The target is a DUF1428 domain-containing protein from Alphaproteobacteria.

Target sequence: MAFIDITVIPVRTADKAAYLEHSTLTTALFKAHGAVSVTETWGADVPEGKLTDFRRAVALQEGETVAVGWITWPDRATRDAGWEALMQDERMADVAPPFDGKRMIYGGFDLLSEV

Starting nanobody, numbered sequentially along the chain like the target: QVQLVESGGGLVQAGGSLRLSCAASGRSVDEYDMGWFRQAPGKEREIVGAILYLGNRTYYADSVRGRVTISRDYAQNTVYLQMNSLKPEDTAVYYCAAGTRKRYSIVRLLRGENYWGQGTQVTVSS

In silico complex, binder last:
Amino acid sequence: MAFIDITVIPVRTADKAAYLEHSTLTTALFKAHGAVSVTETWGADVPEGKLTDFRRAVALQEGETVAVGWITWPDRATRDAGWEALMQDERMADVAPPFDGKRMIYGGFDLLSEV
Amino acid sequence: QVQLVESGGGLVQAGGSLRLSCAASGRSVDEYDMGWFRQAPGKEREIVGAILYLGNRTYYADSVRGRVTISRDYAQNTVYLQMNSLKPEDTAVYYCAAGTRKRYSIVRLLRGENYWGQGTQVTVSS
Repeated sequence: MAFIDITVIPVRTADKAAYLEHSTLTTALFKAHGAVSVTETWGADVPEGKLTDFRRAVALQEGETVAVGWITWPDRATRDAGWEALMQDERMADVAPPFDGKRMIYGGFDLLSEV
Repeated sequence: QVQLVESGGGLVQAGGSLRLSCAASGRSVDEYDMGWFRQAPGKEREIVGAILYLGNRTYYADSVRGRVTISRDYAQNTVYLQMNSLKPEDTAVYYCAAGTRKRYSIVRLLRGENYWGQGTQVTVSS
């Protein structure tokens, strides 16, 4: 059963290129540790909701947009082992996030259905 | 820049539990990768576990996996190490560490690129 890691990140619009460079590097490392794919998206139509929305979820600031990404893993066990290995990977030692990590939202999800 | 003070150590029976505290000042614990290390007599300092800045992702050494939990309390600016099912082999001085750079891994913590506390003694009797 596939397992999905999802991030919701406030990123300064001026930093879009830096975010893509960071994502390209981290994607290579996720895949080296067993991820099937990594998808990154950039907020294009992110409306305000009635009670909550993506903007409020990450305390979005002026000059920022929401980037949503996900990592597809073949199963939970591969995902858990992959992250443990990544946390010890020397190639990650110099990778710094080009965004405010305190406002990043992260979670792991079981694939419920895919048509 | 960040000052770290460990507390909560002491003598405990095997099978018992203990919660260590690492109180930070000068800077917030939410700005760092935070780690717990230990050093037994005659041995090198080894990582016990870590809680990373990004996503509060945790790492635990195999020797303690399933028996320890690391958490942060932002209001008290403190990191905790909850240790359960303690063994005599857990006897050591326990150190809190704050990584000098924010990363996705424990590599820099392992290299010792950290601000360190002074340590707190844990002794587990049989």

Every structure and every change in binding here comes from computation, and none has been measured.

What verdict would you give the nanobody mutations Y53F+Y59H+I106T? Unfavourable; predicted binding goes down. In CDR2, Y53 hydrogen-bonds to the backbone of target G101 and K102, which phenylalanine, lacking a hydroxyl, cannot do. Binder H59 and T106 both lose packing against target Q88. The starting design remains the running best.

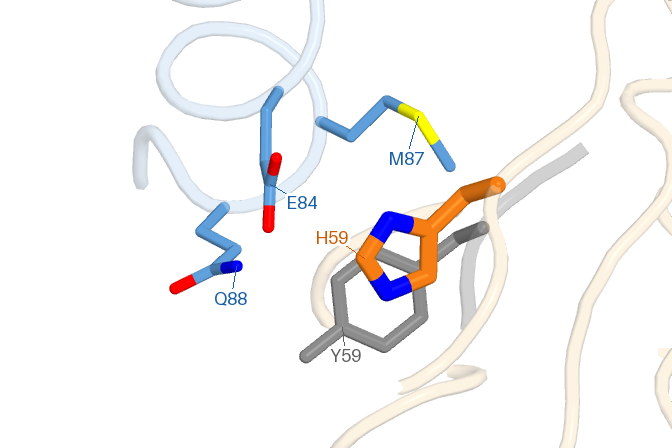
Y59H beside target E84, M87 and Q88, with the old side chain gray, the new one orange and the target's residues blue. The close-ups each come from a single predicted structure, whose polar contacts are dashed; the description keeps to bonds found in a majority of the models.

Does R101P+K102R+I106L retain, exceed or fall short of the running best's binding? It is predicted to exceed it, and all three CDR3 mutations carry forward. Binder L106 keeps the backbone hydrogen bond to target M87 and packs against that residue as well as Q88. Binder P101 makes no steady contact and R102 only grazes the target, so the contacts explain little of the gain.

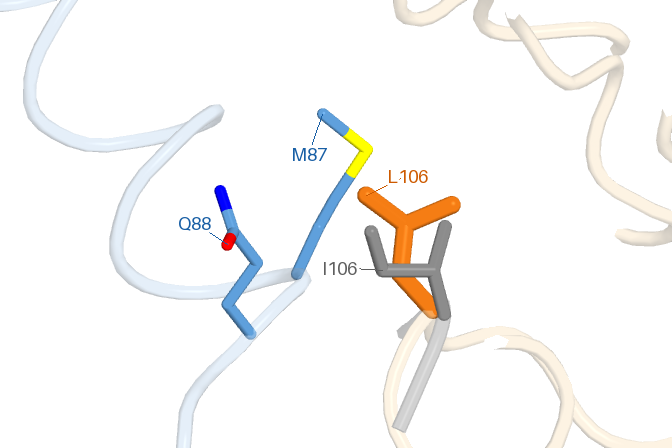
I106L beside target M87 and Q88.

Can L52M+G55M+N56D+L106I out-bind the running best? Yes, by prediction it can, and we keep all four. Glycine at CDR2 position 55 hardly reached the target. Methionine packs against target W83, M104 and Y106, while its backbone hydrogen-bonds to Y106. A flexible, nonpolar side chain plausibly suits this hydrophobic patch, though no candidate isolates it. Binder M52 still meets target M87, D56 makes scant contact, and position 106 returns to isoleucine.

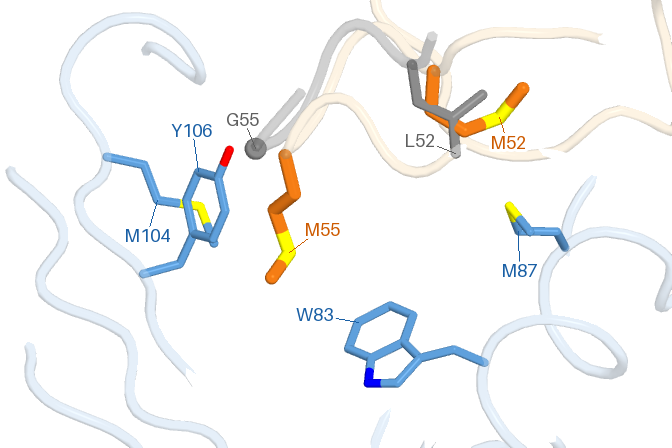
G55M and L52M beside target W83, M87, M104 and Y106.

Does Y59N+R103K+Y104Q+S105L help or hurt? It hurts predicted binding badly. In the running best, binder Y104 hydrogen-bonds to target H22 and rests on M92, V95 and P97, while binder S105 sits against target M87 and M92. Polar glutamine may suit that greasy surface poorly, but this candidate cannot be placed reliably, so its contacts are unknown.

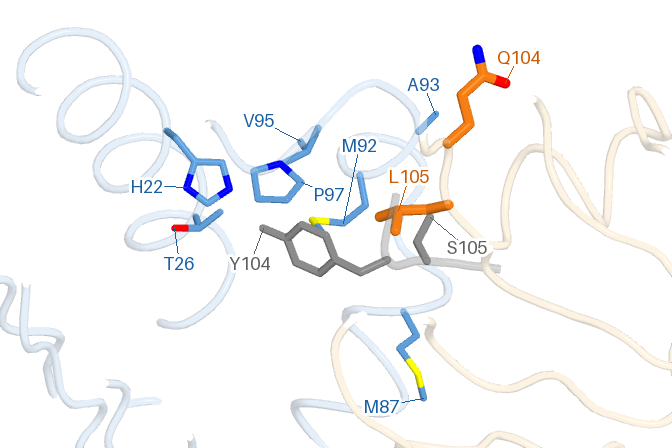
Y104Q and S105L, laid onto the earlier design's pose, near target H22, M87, M92, V95 and P97.

What is your best estimate: does D30W+L54W+Y59I+R103G strengthen, weaken or preserve binding? It weakens it greatly, by this estimate. Binder W54 adds target P97 and F99 to its contacts, but its neighbours Y53 and M55 each lose a hydrogen bond, perhaps displaced by the large ring. In CDR1, W30 loses the aspartate's contact with target K102, and in CDR3, G103 has no side chain to rest on target A96.

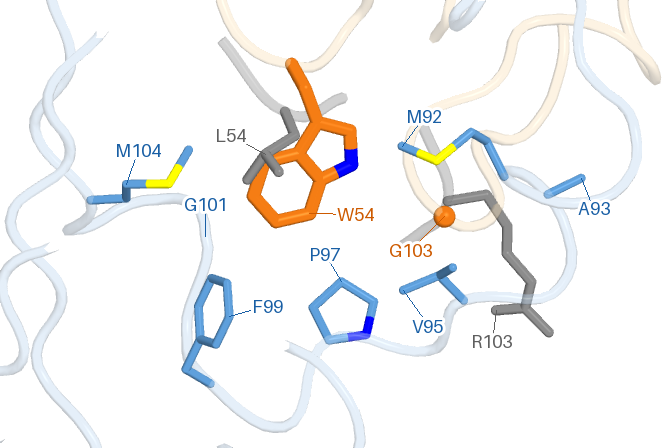
L54W and R103G near target V95, P97, F99, G101 and M104.

Suppose we can afford only candidates that improve binding. Does D33S+L54I+Y104I qualify? It qualifies; predicted binding goes up, and this becomes the running best. Binder I104 gives up the hydrogen bond to target H22, keeps M92 and P97, and forms a backbone hydrogen bond with V95. The smaller side chain may let the two backbones approach. Binder I54 adds packing on target P97, and binder R102 now bonds to that proline's backbone. Position 33 makes no steady contact before or after.

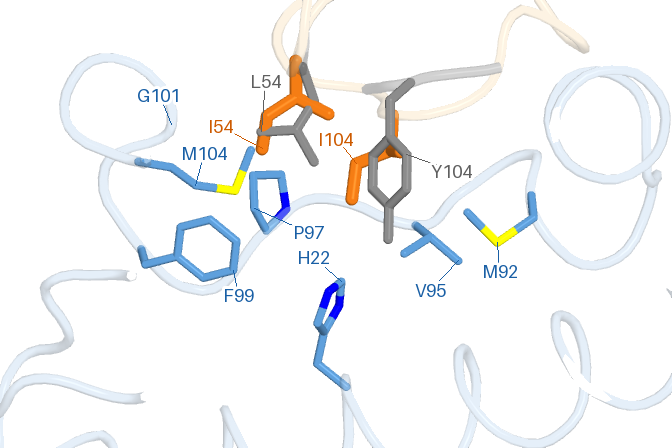
Y104I and L54I near target H22, M92, V95, P97, G101 and M104.

How would you judge M55L+R102Q+I104F+I106F? Unfavourably; computed binding falls. Three hydrogen bonds disappear: binder 55 to target Y106, binder 102 to target P97, and binder 104 to target V95. Binder F106 also loses target Q88. Binder L55 keeps methionine's packing partners, so staying hydrophobic does not guarantee the same backbone fit.

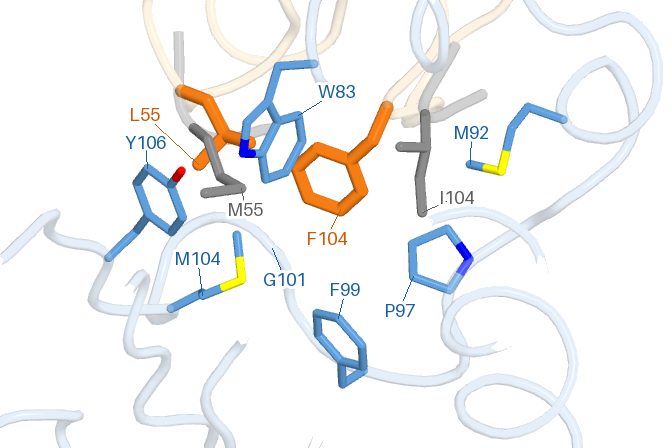
I104F and M55L near target W83, M92, P97, M104 and Y106.

Will Y53H+M55N+V107F match, exceed or fall short of the running best? It falls far short in the prediction. Binder N55 keeps the backbone bond to target Y106 but loses W83 and M104, as might be expected of a short, polar side chain. Binder H53 comes away from target P97, while F107 touches the same residues as valine did.

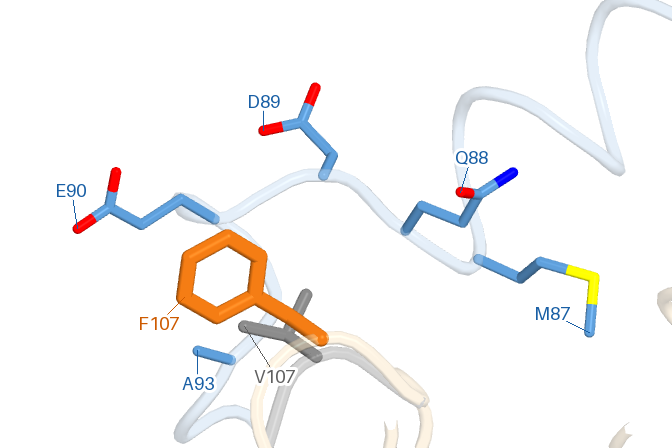
V107F beside target Q88, D89, E90 and A93.

Can Y53R+I54Y+D56Q+Y59L bind better than the running best? No, it is predicted to fall short. Binder R53 loses the packing on target P97 and lies near target K102, a like charge. Binder L59 keeps target Q88 but loses E84 and M87. Binder Y54 finds no new partners, and Q56's added contact with target Y106 evidently does not compensate.

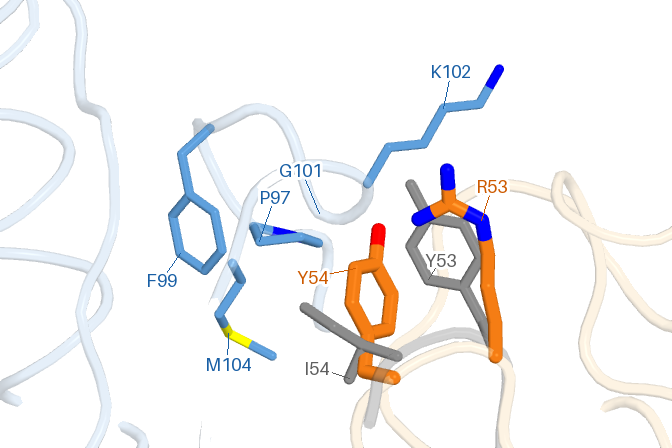
I54Y and Y53R near target P97, G101, K102 and M104.

Does M52I+D56E+R103Q help or hurt? It hurts, according to the model. Binder M52 spans target W83 and M87, whereas the shorter, branched isoleucine reaches only M87. Binder Q103 gains a hydrogen bond to the backbone of target V95 but removes a positive charge beside target D94. Position 56 remains marginal.

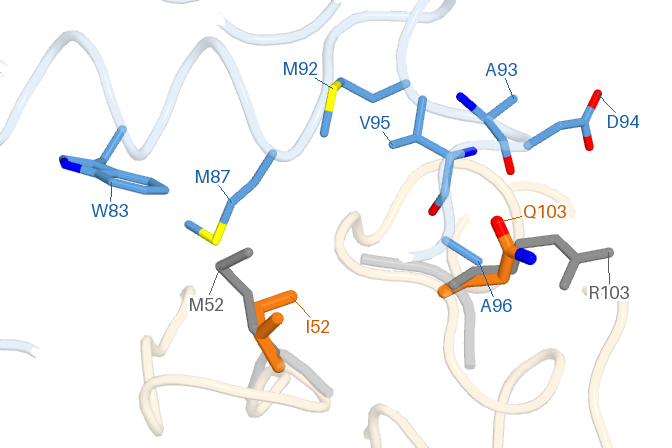
R103Q and M52I near target W83, M87, D94 and V95.

Would you expect S28D+I54F+V107I to strengthen, weaken or preserve binding? The estimate is that it weakens it. Binder D28 gains a salt bridge to target K102, but F54 trades target G101 for F99, and I107 loses target D89. Binder S105 also loses its hydrogen bond to the backbone of target M92. Larger side chains may be shifting both loops.

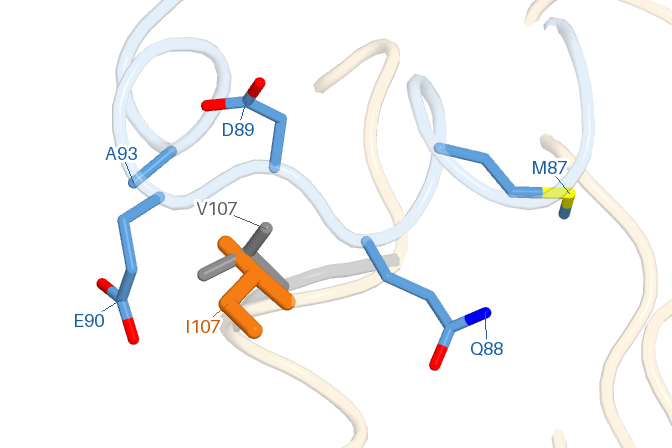
V107I beside target Q88, D89, E90 and A93.

With a budget only for improvements, does D30S+R57S+I104F+L110H qualify? It doesn't; predicted binding drops sharply. Binder S30 gives up the salt bridge to target K102. Binder S57 removes a like charge near target R79, but also the packing on W83. Binder H110 swaps packing on target Q88 for a hydrogen bond. This time F104 keeps the backbone bond to target V95, so a ring here need not break it.

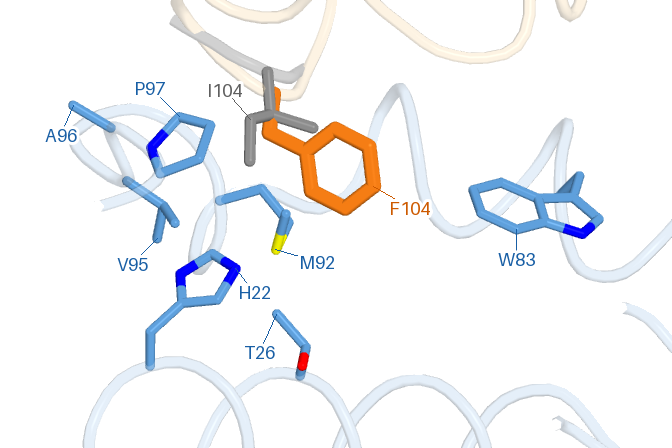
I104F near target W83, M92, V95 and P97.

What is your verdict on Y53H+D56F+S105Q? Strongly unfavourable; modelled binding goes well down. Binder H53 again makes no steady contact, and I54 and R102 also lose their hold on target P97. The longer binder Q105 bonds to the backbone of target A93 instead of M92, while F56 only brushes target Y106. Loosening around the proline may be the main cost.

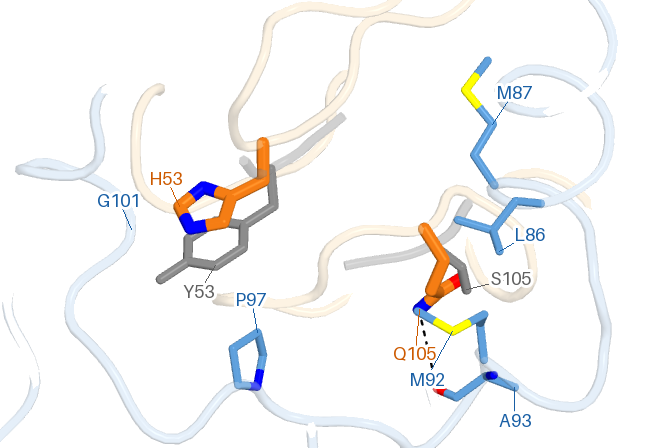
S105Q and Y53H near target M87, M92, A93 and P97.

Does S28T+M52L+P101R+I104R retain, exceed or fall short of the running best's binding? It falls short, as computed. Binder R104 turns toward target D94, abandoning M92, P97 and the backbone bond to V95; a charged group probably suits that nonpolar site poorly. Binder L52 loses target W83, and T28 stays out of contact. A new salt bridge from binder R101 to target D94 does not rescue the candidate.

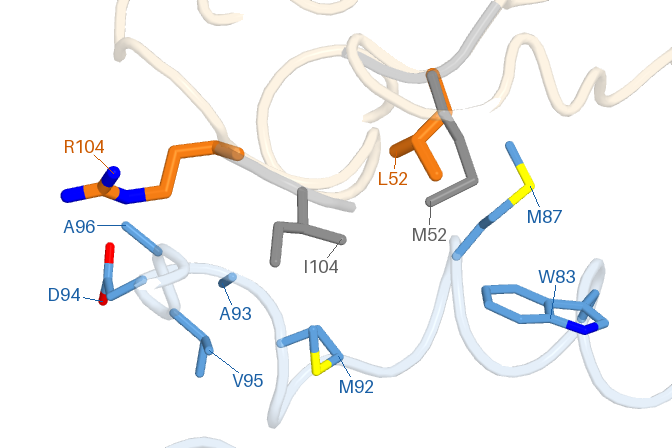
I104R and M52L near target W83, M87, M92, D94 and V95.

Can Y53F+R103A+V107A+L110Y out-bind the running best? No, its predicted binding is far weaker. The alanines thin out CDR3, with position 103 losing its packing on target D94 and position 107 losing target D89. Binder S105 also loses its bond to target M92. Binder F53 still rests on target P97, and Y110 hydrogen-bonds to target Q88 in place of packing against it.

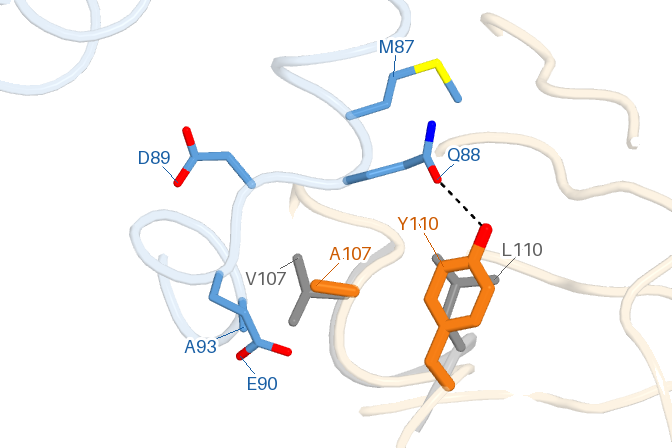
V107A and L110Y near target Q88, D89, E90 and A93.

Does Y59F+S105D+V107Y help or hurt? It hurts considerably in the prediction. Binder F59 keeps tyrosine's partners, but D105 loses target M87 and the hydrogen bond to M92's backbone. Unlike serine, a charged aspartate cannot donate to a backbone carbonyl. Binder Y107 loses target A93, and the salt bridge from binder R111 to target E90 breaks.

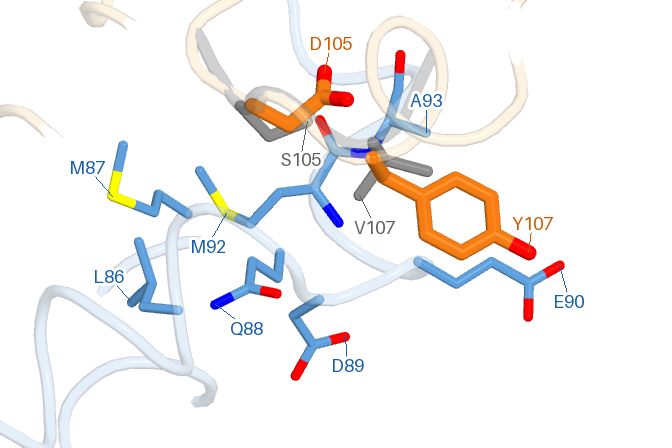
V107Y and S105D near target M87, E90, M92 and A93.

By your estimate, does R57N+R103Y+R111F strengthen, weaken or preserve binding? It is predicted to weaken it greatly. Binder F111 loses the salt bridge to target E90, and N57 moves from target W83 to M87. Binder Y103 packs more widely, on target D94, V95 and A96, but brings no charge. Removing two arginines beside this acidic stretch probably outweighs the extra packing.

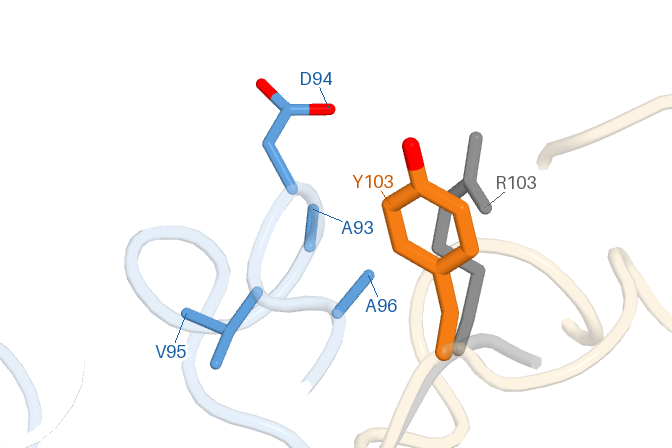
R103Y beside target A93, D94, V95 and A96.

The best design overall therefore carries D33S+L52M+L54I+G55M+N56D+R101P+K102R+Y104I. It has a confidently modelled interface and is predicted to bind far better than the starting nanobody.

Final sequence: QVQLVESGGGLVQAGGSLRLSCAASGRSVDEYSMGWFRQAPGKEREIVGAIMYIMDRTYYADSVRGRVTISRDYAQNTVYLQMNSLKPEDTAVYYCAAGTPRRISIVRLLRGENYWGQGTQVTVSS

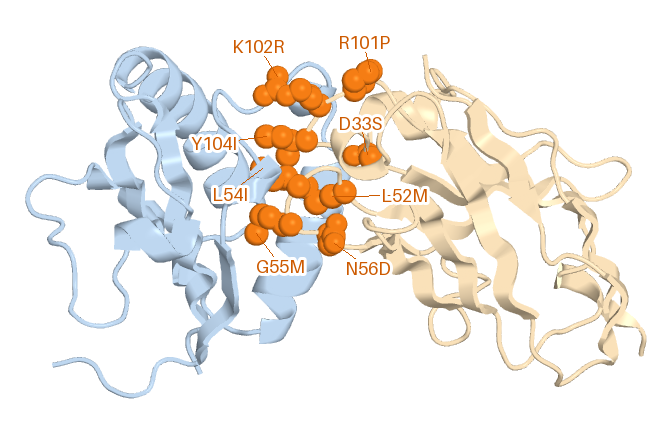
The whole final complex, with the target pale blue, the binder pale orange and the side chains that differ from the start as orange spheres.

So what does this target want? Since the mutations came in groups, each preference is an inference. The predictions favour flexible methionines at binder 52 and 55, together covering target W83, M87, M104 and Y106. They favour compact isoleucines at binder 54 and 104 around target P97, with tyrosines kept at binder 53 and 59. CDR3 does best when it bonds to the target's backbone, through R102 to P97, I104 to V95, the small S105 to M92 and I106 to M87. Beside these, binder V107 supplies a modest nonpolar contact.

Around that core, the predictions favour complementary charges: binder D30 against target K102, binder R65 against target E84, and binder R103, R108 and R111 along target D94 and E90. They disfavour polar or charged replacements at binder 55 and 104, bulky rings at 54 and 107, larger residues at 105, and the loss of CDR3's interface arginines.